# Fitting a nanobody to an Xcc1710-like domain

The surface this nanobody covered centred on a short, largely hydrophobic helix, flanked by a strand and by loops bearing acidic side chains. It belonged to an Xcc1710-like domain-containing protein from Pseudomonadota. All structures and binding effects described here were computed, and none was measured in a laboratory.

Target sequence: MSPRMDNEPTTNMIREFSRSRVMIGSRSFDTSFIVTPDTVISPWLRKNRQTLSSSDLLPLLALDVDILLVGTGPTQEIPNPSVYRAFVDQGISIEFMDSVAACRTYNILAGEQRRVGAGITLPVE

Starting nanobody: QLQLVESGGGLVQAGGSMRLSCAASRNTENDPVGWHRQAPGKQRELVAKIGGDRTSYADSVKGRFTISRDNTKNTVYLQMNSLKVEDTAVYYCAAIDKAEDKFYWGQGTQVTVSS

In silico complex, binder last:
């Protein structure tokens, strides 16, 4: 990771979000995505899913983060604990919430320079 | 674009040791890399991961397996000690390529632990 002395913004922040579109910096996303302060993965999921599986979460488990937020769309959908047990085993705090809450919470934690990542499904609202 | 090639698998007796290698087609120095495994009839699970200098492990392998990185060879290793029959699986490496914003899998290498 380069020093924070260059001309580029140093942290991915979620600037705008609407039903079907999210902005990170100048980049626009209309599918599910994963974001950390220095990484974006898009797409995350091939289609919006109603229920997340353990295999859907594997890319999130690979992130180098301590805190993981999962935005489950317009409403909170908390899966069975067996779906995310691997995160607990790896010492990763994982929270499921609606996608608006996830975007806002991600920005707060990333702004505090926490090791945070978020997997965000659409639609946000 | 990023290619990951696993090697080092094979047949080993219980209690034995084995080292797996994950060779990347380019520098992965700062990219998160993980070792996963999939036993017959089971879902793929993360075994170990390394990001920068931080490592973490599944509970089932803590104290027995060690992940490490050699940036001069663009290679991530999984040292597996005190192997058990239940460690039998196809082992896959996976990496997040920050340059392309993508997640990549290797082809897998078979590890078979005999009693």
């Amino acid at each position: 990771m380069s020093p924070r002395m260059d001309n580029e913004p140093t942290t991915n922040m979620i600037r705008e979000f609407s039903r079907s579109r999210v902005m990170i910096g100048s980049r626009s996303f209309d599918t599910s995505f994963i974001v950390t302060p220095d990484t974006v993965i898009s797409p995350w999921l091939r289609k919006n899913r109603q229920t997340l599986s353990s295999s859907d979460l594997l890319p999130l488990l690979a992130l180098d983060v301590d805190i993981l937020l999962v935005g489950t769309g317009p409403t909170q959908e908390i899966p069975n604990p067996s779906v995310y047990r691997a995160f607990v085993d790896q010492g990763i705090s994982i929270e499921f919430m609606d996608s608006v809450a996830a975007c806002r919470t991600y920005n707060i934690l990333a702004g505090e320079q926490r090791r945070v990542g978020a997997g965000i499904t659409l639609p946000v609202e | 674009q990023l290619q990951l090639v696993e090697s080092g698998g094979g047949l080993v007796q219980a209690g034995g040791s084995m080292r797996l290698s994950c060779a990347a087609s380019r520098n992965t120095e700062n990219d998160p890399v993980g070792w996963h495994r999939q036993a017959p009839g089971k879902q793929r699970e993360l075994v170990a991961k390394i990001g920068g200098d931080r490592t973490s492990y599944a509970d089932s392998v803590k104290g027995r397996f060690t992940i490490s990185r050699d940036n001069t060879k663009n290679t991530v290793y999984l040292q597996m000690n005190s192997l058990k029959v239940e460690d039998t699986a196809v082992y896959y490496c996976a990496a997040i390529d920050k340059a392309e914003d993508k997640f990549y899998w290797g082809q897998g290498t078979q590890v078979t632990v005999s009693s």

On the target, the helix supplied Leu58, Pro59, Leu61 and Ala62 before running into a loop at Leu63 and Asp64. The strand held Thr39, Val40 and Ile41, and another helix presented Gln90.

Numbering is sequential along each chain and follows no antibody scheme. Every substitution was made in the binder, and each mutant was compared with the template, the best design up to that point.

## The acidic loops and their neighbours

K98D reversed the charge of CDR3's Lys98, which had formed a salt bridge with target Asp38. The verdict on this mutant was that it was predicted to bind far worse. No reliable binding arrangement emerged, probably because an attraction had become a repulsion between acids.

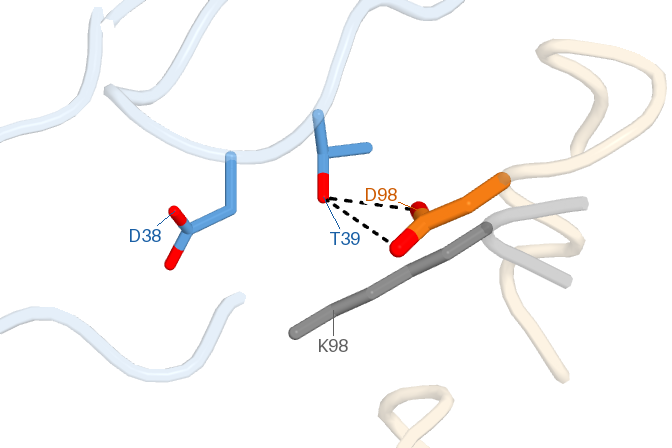
K98D beside target Asp38 and Thr39, with the old side chain in gray, the new one in orange and target residues in blue. The close-ups each come from a single predicted structure, whose polar contacts are dashed; the text follows the consensus of the predictions, so the two can differ.

R54W and I96M came together. In CDR2, Arg54 had formed salt bridges with target Asp64 and Asp66 while lying against Arg115; in CDR3, Ile96 had touched target Ile41, Ala62 and Leu63. Carrying both substitutions, the binder was expected to attach much less firmly. It could not be placed with confidence, and either the lost charge or the reshaped hydrophobic contact could have been responsible.

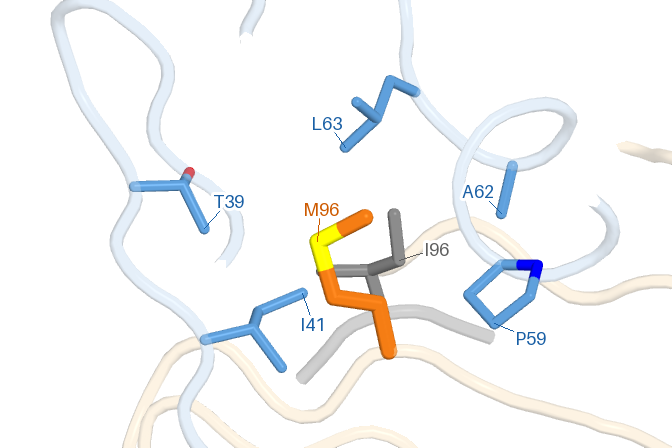
I96M with target Ile41, Ala62 and Leu63.

P32I replaced a CDR1 proline that only grazed target Ala62 and Asp64. The modelled interface was plausibly more stable, and this mutant became the template. Ile32 rested against target Leu63 and Asp64, suggesting that it filled space the proline had left open. Elsewhere, binder Asp101 gained contact with target Thr39 and a hydrogen bond to the Val40 backbone, while binder Ile96 left target Ile41.

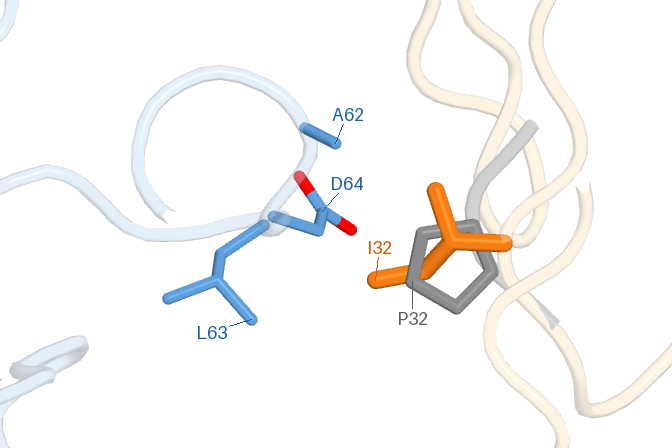
P32I with target Ala62, Leu63 and Asp64.

K49I and R54E removed positive charges from CDR2. Lys49 had touched target Ala62 and hydrogen-bonded to the backbone of Leu61 and Leu63, while Arg54 had paired with the target's acidic loop. With these swapped in, the nanobody ended up a far weaker predicted binder. It docked differently, with Ile49 on target Pro59 and Glu54 on target Arg46. The earlier position probably suited neither, since isoleucine's side chain cannot hydrogen-bond and glutamate would have faced other acids.

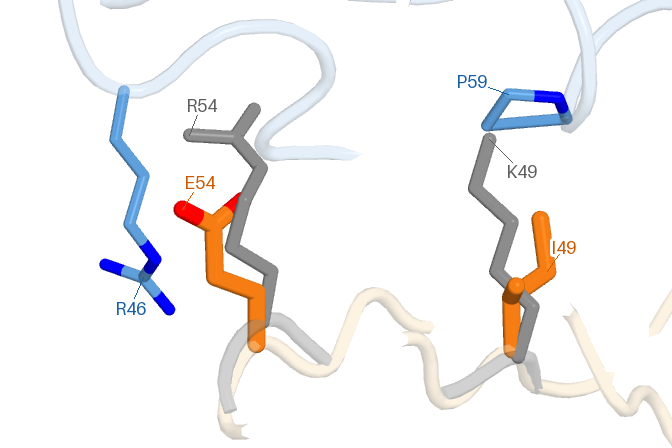
K49I and R54E, with the binders overlaid, near target Arg46 and Pro59.

## The strand and the helices

D101Y put an aromatic ring in place of CDR3's Asp101, which had formed a salt bridge with target Arg27, touched Thr39 and Val40, and hydrogen-bonded to the Val40 backbone. The prediction for this mutant was much worse binding. Its placement was uncertain, perhaps because tyrosine was too bulky to lie beside the strand.

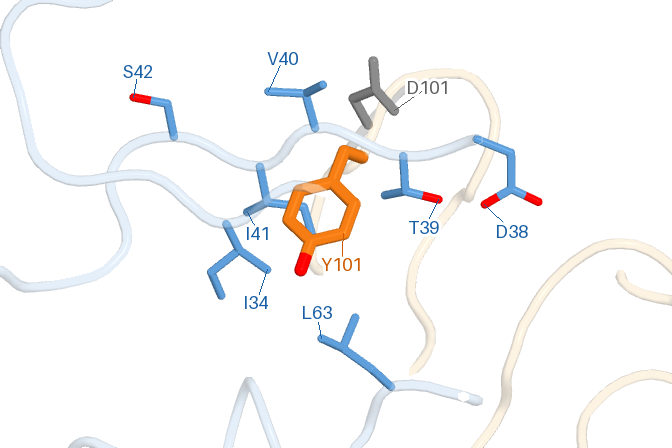
D101Y, overlaid on the template, near target Thr39, Val40 and Ile41.

S56V and F103Y altered a CDR2 serine hydrogen-bonded to target Gln90 and a CDR3 phenylalanine lying on target Pro59 and Ala62. With this pair, the binder was computed to hold on far less firmly. No convincing complex formed. Valine's branch or tyrosine's hydroxyl may have crowded the interface, but their effects could not be separated.

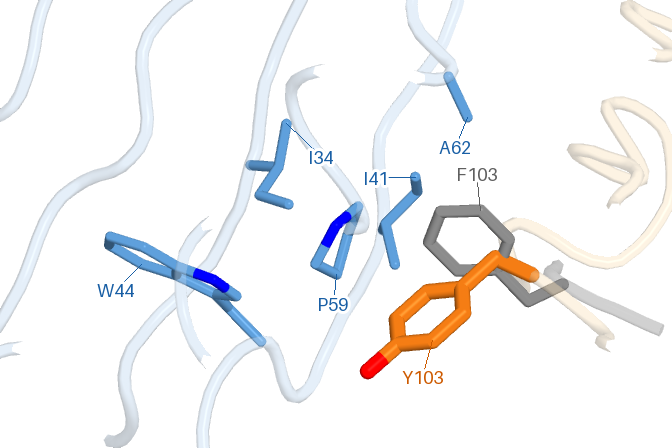
F103Y with target Ile41, Pro59 and Ala62.

S56L changed that same serine, the partner of target Gln90, on its own. The resulting interface was predicted to be much less stable. Leu56 found no lasting partner. Binder Ile96 regained target Ile41, but binder His36, Lys98 and Asp101 lost their packing against target Leu58, Asp38 and Thr39, respectively. A larger side chain here seemed to disturb the seating of the whole binder.

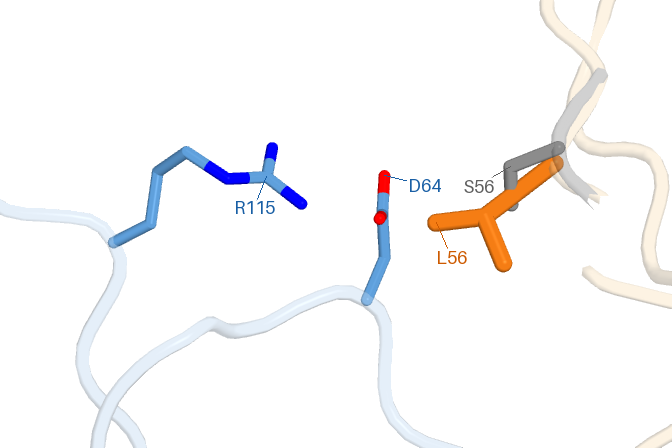
S56L, with the binders overlaid, near target Asp64 and Arg115.

## Where the central helix meets its loop

R54W and I96W placed tryptophans where Arg54 had paired with target Asp64 and Asp66 and where Ile96 had touched target Ala62 and Leu63. Swapping them in gave a far weaker binder in the prediction. There was no dependable docking position, possibly reflecting lost salt bridges, excess bulk or both.

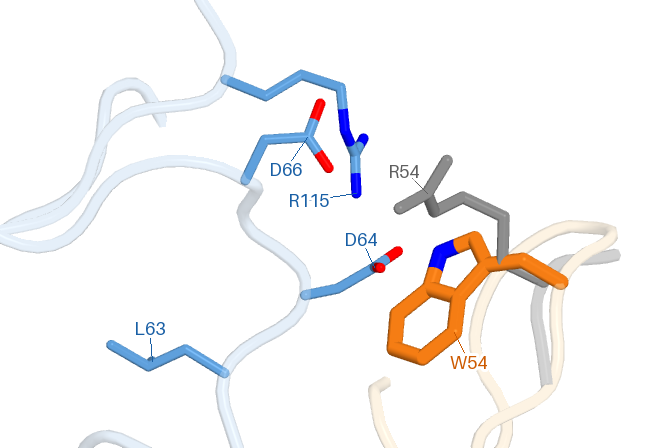
R54W, overlaid on the template, near target Asp64, Asp66 and Arg115.

I32L and Y57V changed the isoleucine resting on target Leu63 and Asp64 and a CDR2 tyrosine that brushed target Gln90. For this mutant, the computed answer was far worse binding. Leu32 kept the same partners, while Val57 made no steady contact. Despite gains along the target strand, binder Arg54 lost its salt bridge to target Asp66, Ser56 its hydrogen bond to target Gln90, and His36 its contact with target Leu58. The tyrosine may have braced CDR2, although the leucine could also have contributed.

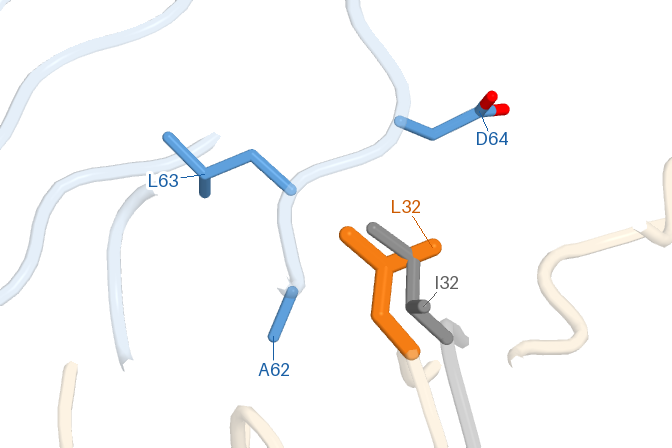
I32L with target Ala62, Leu63 and Asp64.

I96D and K102E added acids to CDR3, where Ile96 had lain against target Ala62 and Leu63 and Lys102 had skimmed target Ile41. Carrying them, the binder was expected to attach far less firmly. The prediction settled on no clear arrangement. Burying a charge against hydrophobic residues was a likely cost, though that substitution was not tested alone.

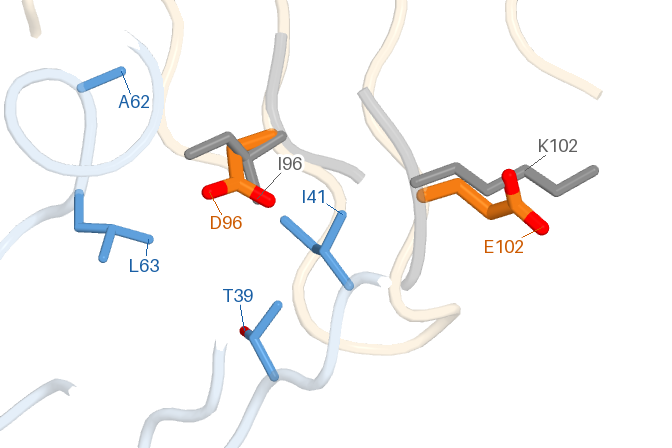
I96D and K102E, overlaid on the template, near target Ile41, Ala62 and Leu63.

## The CDR2 and CDR3 faces

S56A and D97A trimmed the serine bonded to target Gln90 and a CDR3 aspartate with no consistent target contact. The predicted interface was plausibly more stable, and both substitutions joined P32I in the template. Ala56 only brushed target Gln90, Ala97 still had no partner, and binder Asp101 lost contact with target Thr39. These contacts did not explain the gain, but the serine's hydrogen bond appeared dispensable.

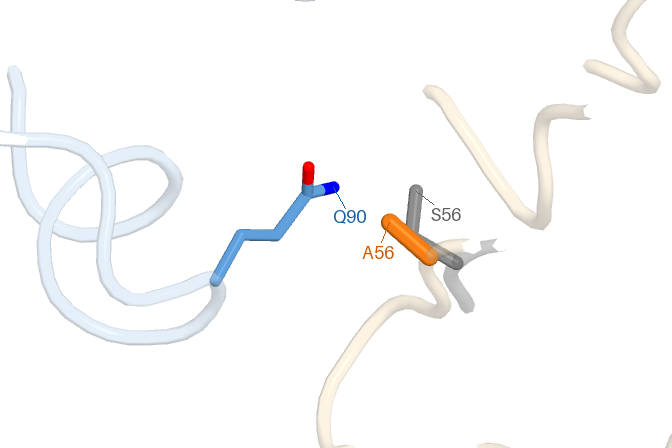
S56A beside target Gln90.

G51S and F103L changed a CDR2 glycine that scarcely reached target Asp64 and the phenylalanine that, in this template, lay on target Ala62. With both swapped in, the nanobody ended up a stronger predicted binder and became the template. Ser51 pressed against target Asp64 and hydrogen-bonded to it, while Leu103 settled on target Pro59. The new bond, a better fit on the helix or both may have helped.

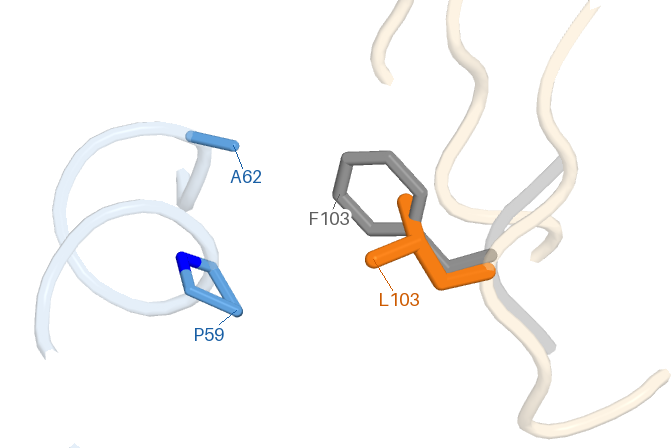
F103L with target Pro59 and Ala62.

K49V and L103N came next. Lys49 had touched target Ala62 and hydrogen-bonded to the Leu61 and Leu63 backbone, and by now to Gln90 too; binder Leu103 had covered target Pro59. The upshot for this mutant was much worse predicted binding. No trustworthy placement was found, plausibly because a polar site had received a hydrophobic side chain and a hydrophobic site a polar one.

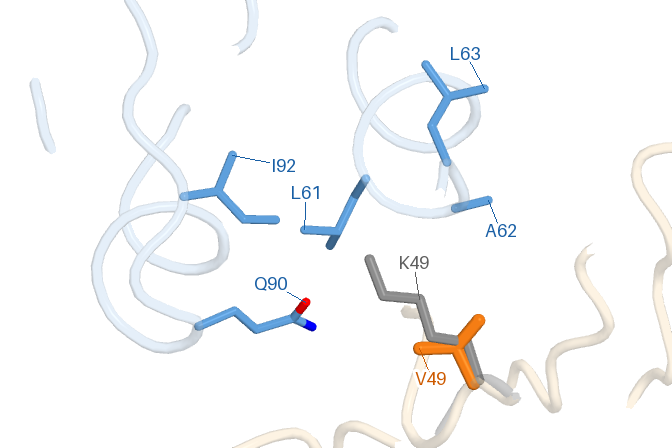
K49V, overlaid on the template, near target Leu61, Leu63 and Gln90.

## Across the site from Arg27 to Gln90

D101G removed the side chain of Asp101, which had paired with target Arg27 and both touched and hydrogen-bonded to target Val40. Carrying glycine, the binder was predicted to attach about as firmly, and the template stayed unchanged. Gly101 made only glancing contact with target Thr39 through Ser42. The aspartate's polar bonds may have done little more than repay the cost of shedding water.

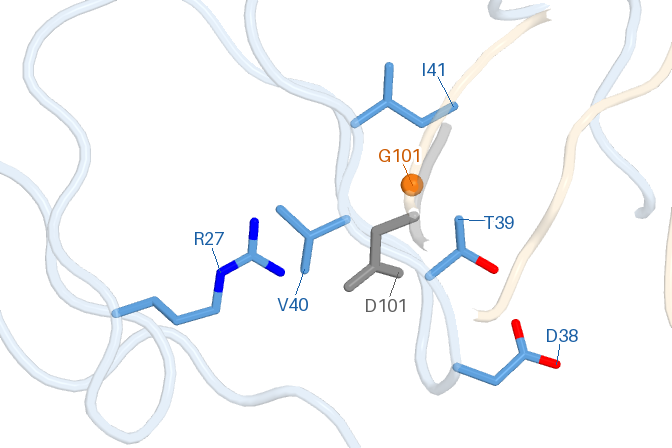
D101G with target Arg27, Thr39, Val40 and Ile41.

K49N and Y57L shortened the lysine bonded to target Leu61, Leu63 and Gln90 and replaced the tyrosine that grazed target Gln90. The interface afterwards was modelled as far less stable. Asn49 hardly reached target Ala62 and Asp64, and Leu57 had no steady partner. The binder shifted, pulling its Ile32, His36 and Leu46 off target Leu63, Leu58 and Leu61, respectively. Asparagine probably lacked the reach and charge needed here, though losing the tyrosine may also have mattered.

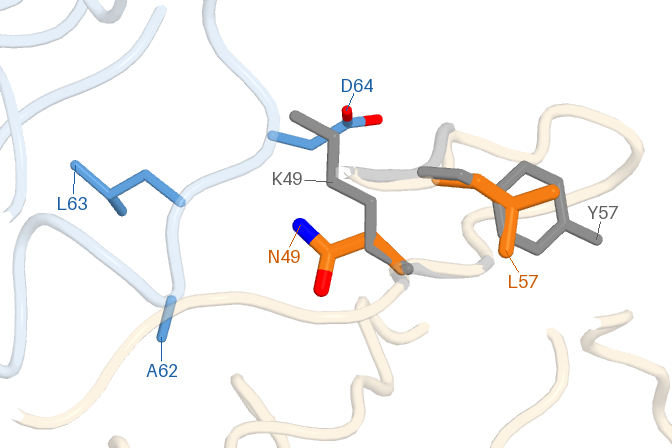
K49N and Y57L, with the binders overlaid, near target Ala62, Leu63 and Asp64.

A56Q and D101V enlarged the alanine that brushed target Gln90 and replaced the aspartate facing target Arg27 and Val40. Swapping these in left a much weaker predicted binder. It adopted a different orientation, with Gln56 lightly touching target Gln90 and Gly91, and Val101 on target Leu58 and Pro59. Either glutamine's size or valine's preference for a hydrophobic surface could have driven the move.

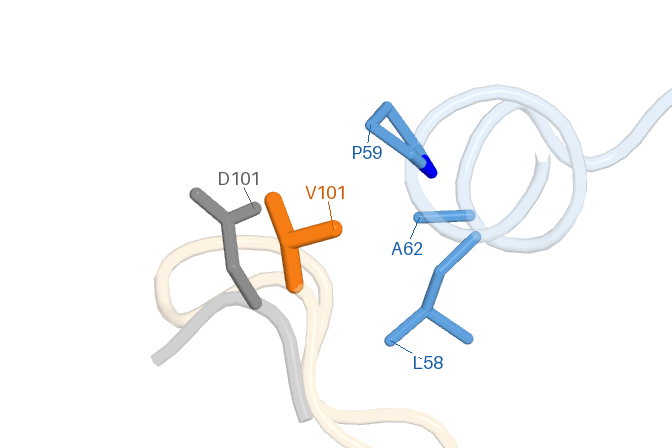
D101V, with the binders overlaid, near target Leu58, Pro59 and Ala62.

D101I changed only that aspartate, the partner of target Arg27 and Val40. Here the prediction was far worse binding. The binder again docked differently, with Ile101 on target Leu58 and Pro59. Since glycine had been tolerated, the likely problem was hydrophobic bulk beside the strand more than the missing salt bridge.

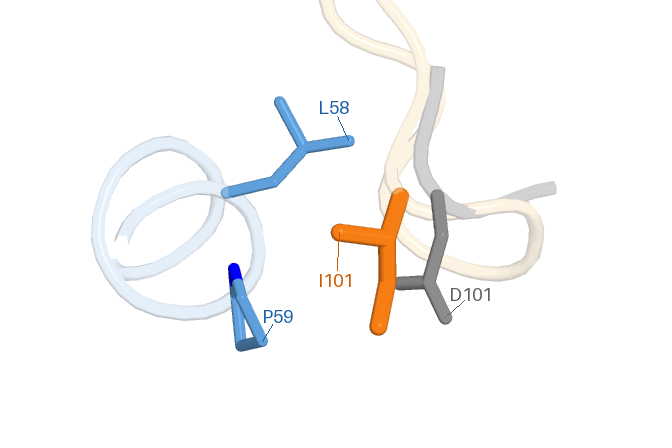
D101I, with the binders overlaid, near target Leu58 and Pro59.

## The whole interface

The best design carried P32I, G51S, S56A, D97A and F103L. Its interface was modelled with confidence, and its predicted binding ranked far above that of the start.

Final nanobody: QLQLVESGGGLVQAGGSMRLSCAASRNTENDIVGWHRQAPGKQRELVAKISGDRTAYADSVKGRFTISRDNTKNTVYLQMNSLKVEDTAVYYCAAIAKAEDKLYWGQGTQVTVSS

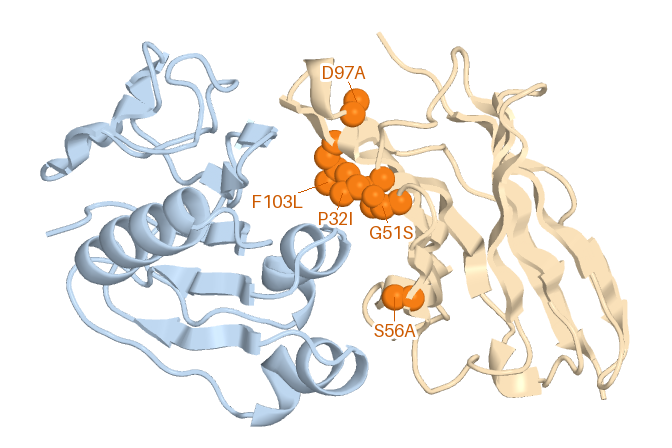
The final complex, with the target in pale blue, the binder in pale orange and side chains that differ from the start as orange spheres.

The predictions favored a binder that covered the target's central helix and adjoining loop with moderately sized hydrophobic side chains: Ile32, Ile96 and Leu103, supported by framework His36, Arg44 and Leu46. Around these, they favored a long, positive hydrogen-bond donor at binder position 49, Ser51 and Arg54 facing target Asp64, and Lys98 opposite target Asp38. Binder position 56 did best when small, position 101 accepted aspartate or glycine, and the leading designs kept Tyr57.

The clearest things to avoid, each shown by a single substitution, were an acid at binder position 98, leucine at 56, and tyrosine or isoleucine at 101. With less certainty about individual causes, the paired substitutions also argued against removing the positive charges at 49 and 54, replacing Ile96 or Tyr57, and making position 103 polar.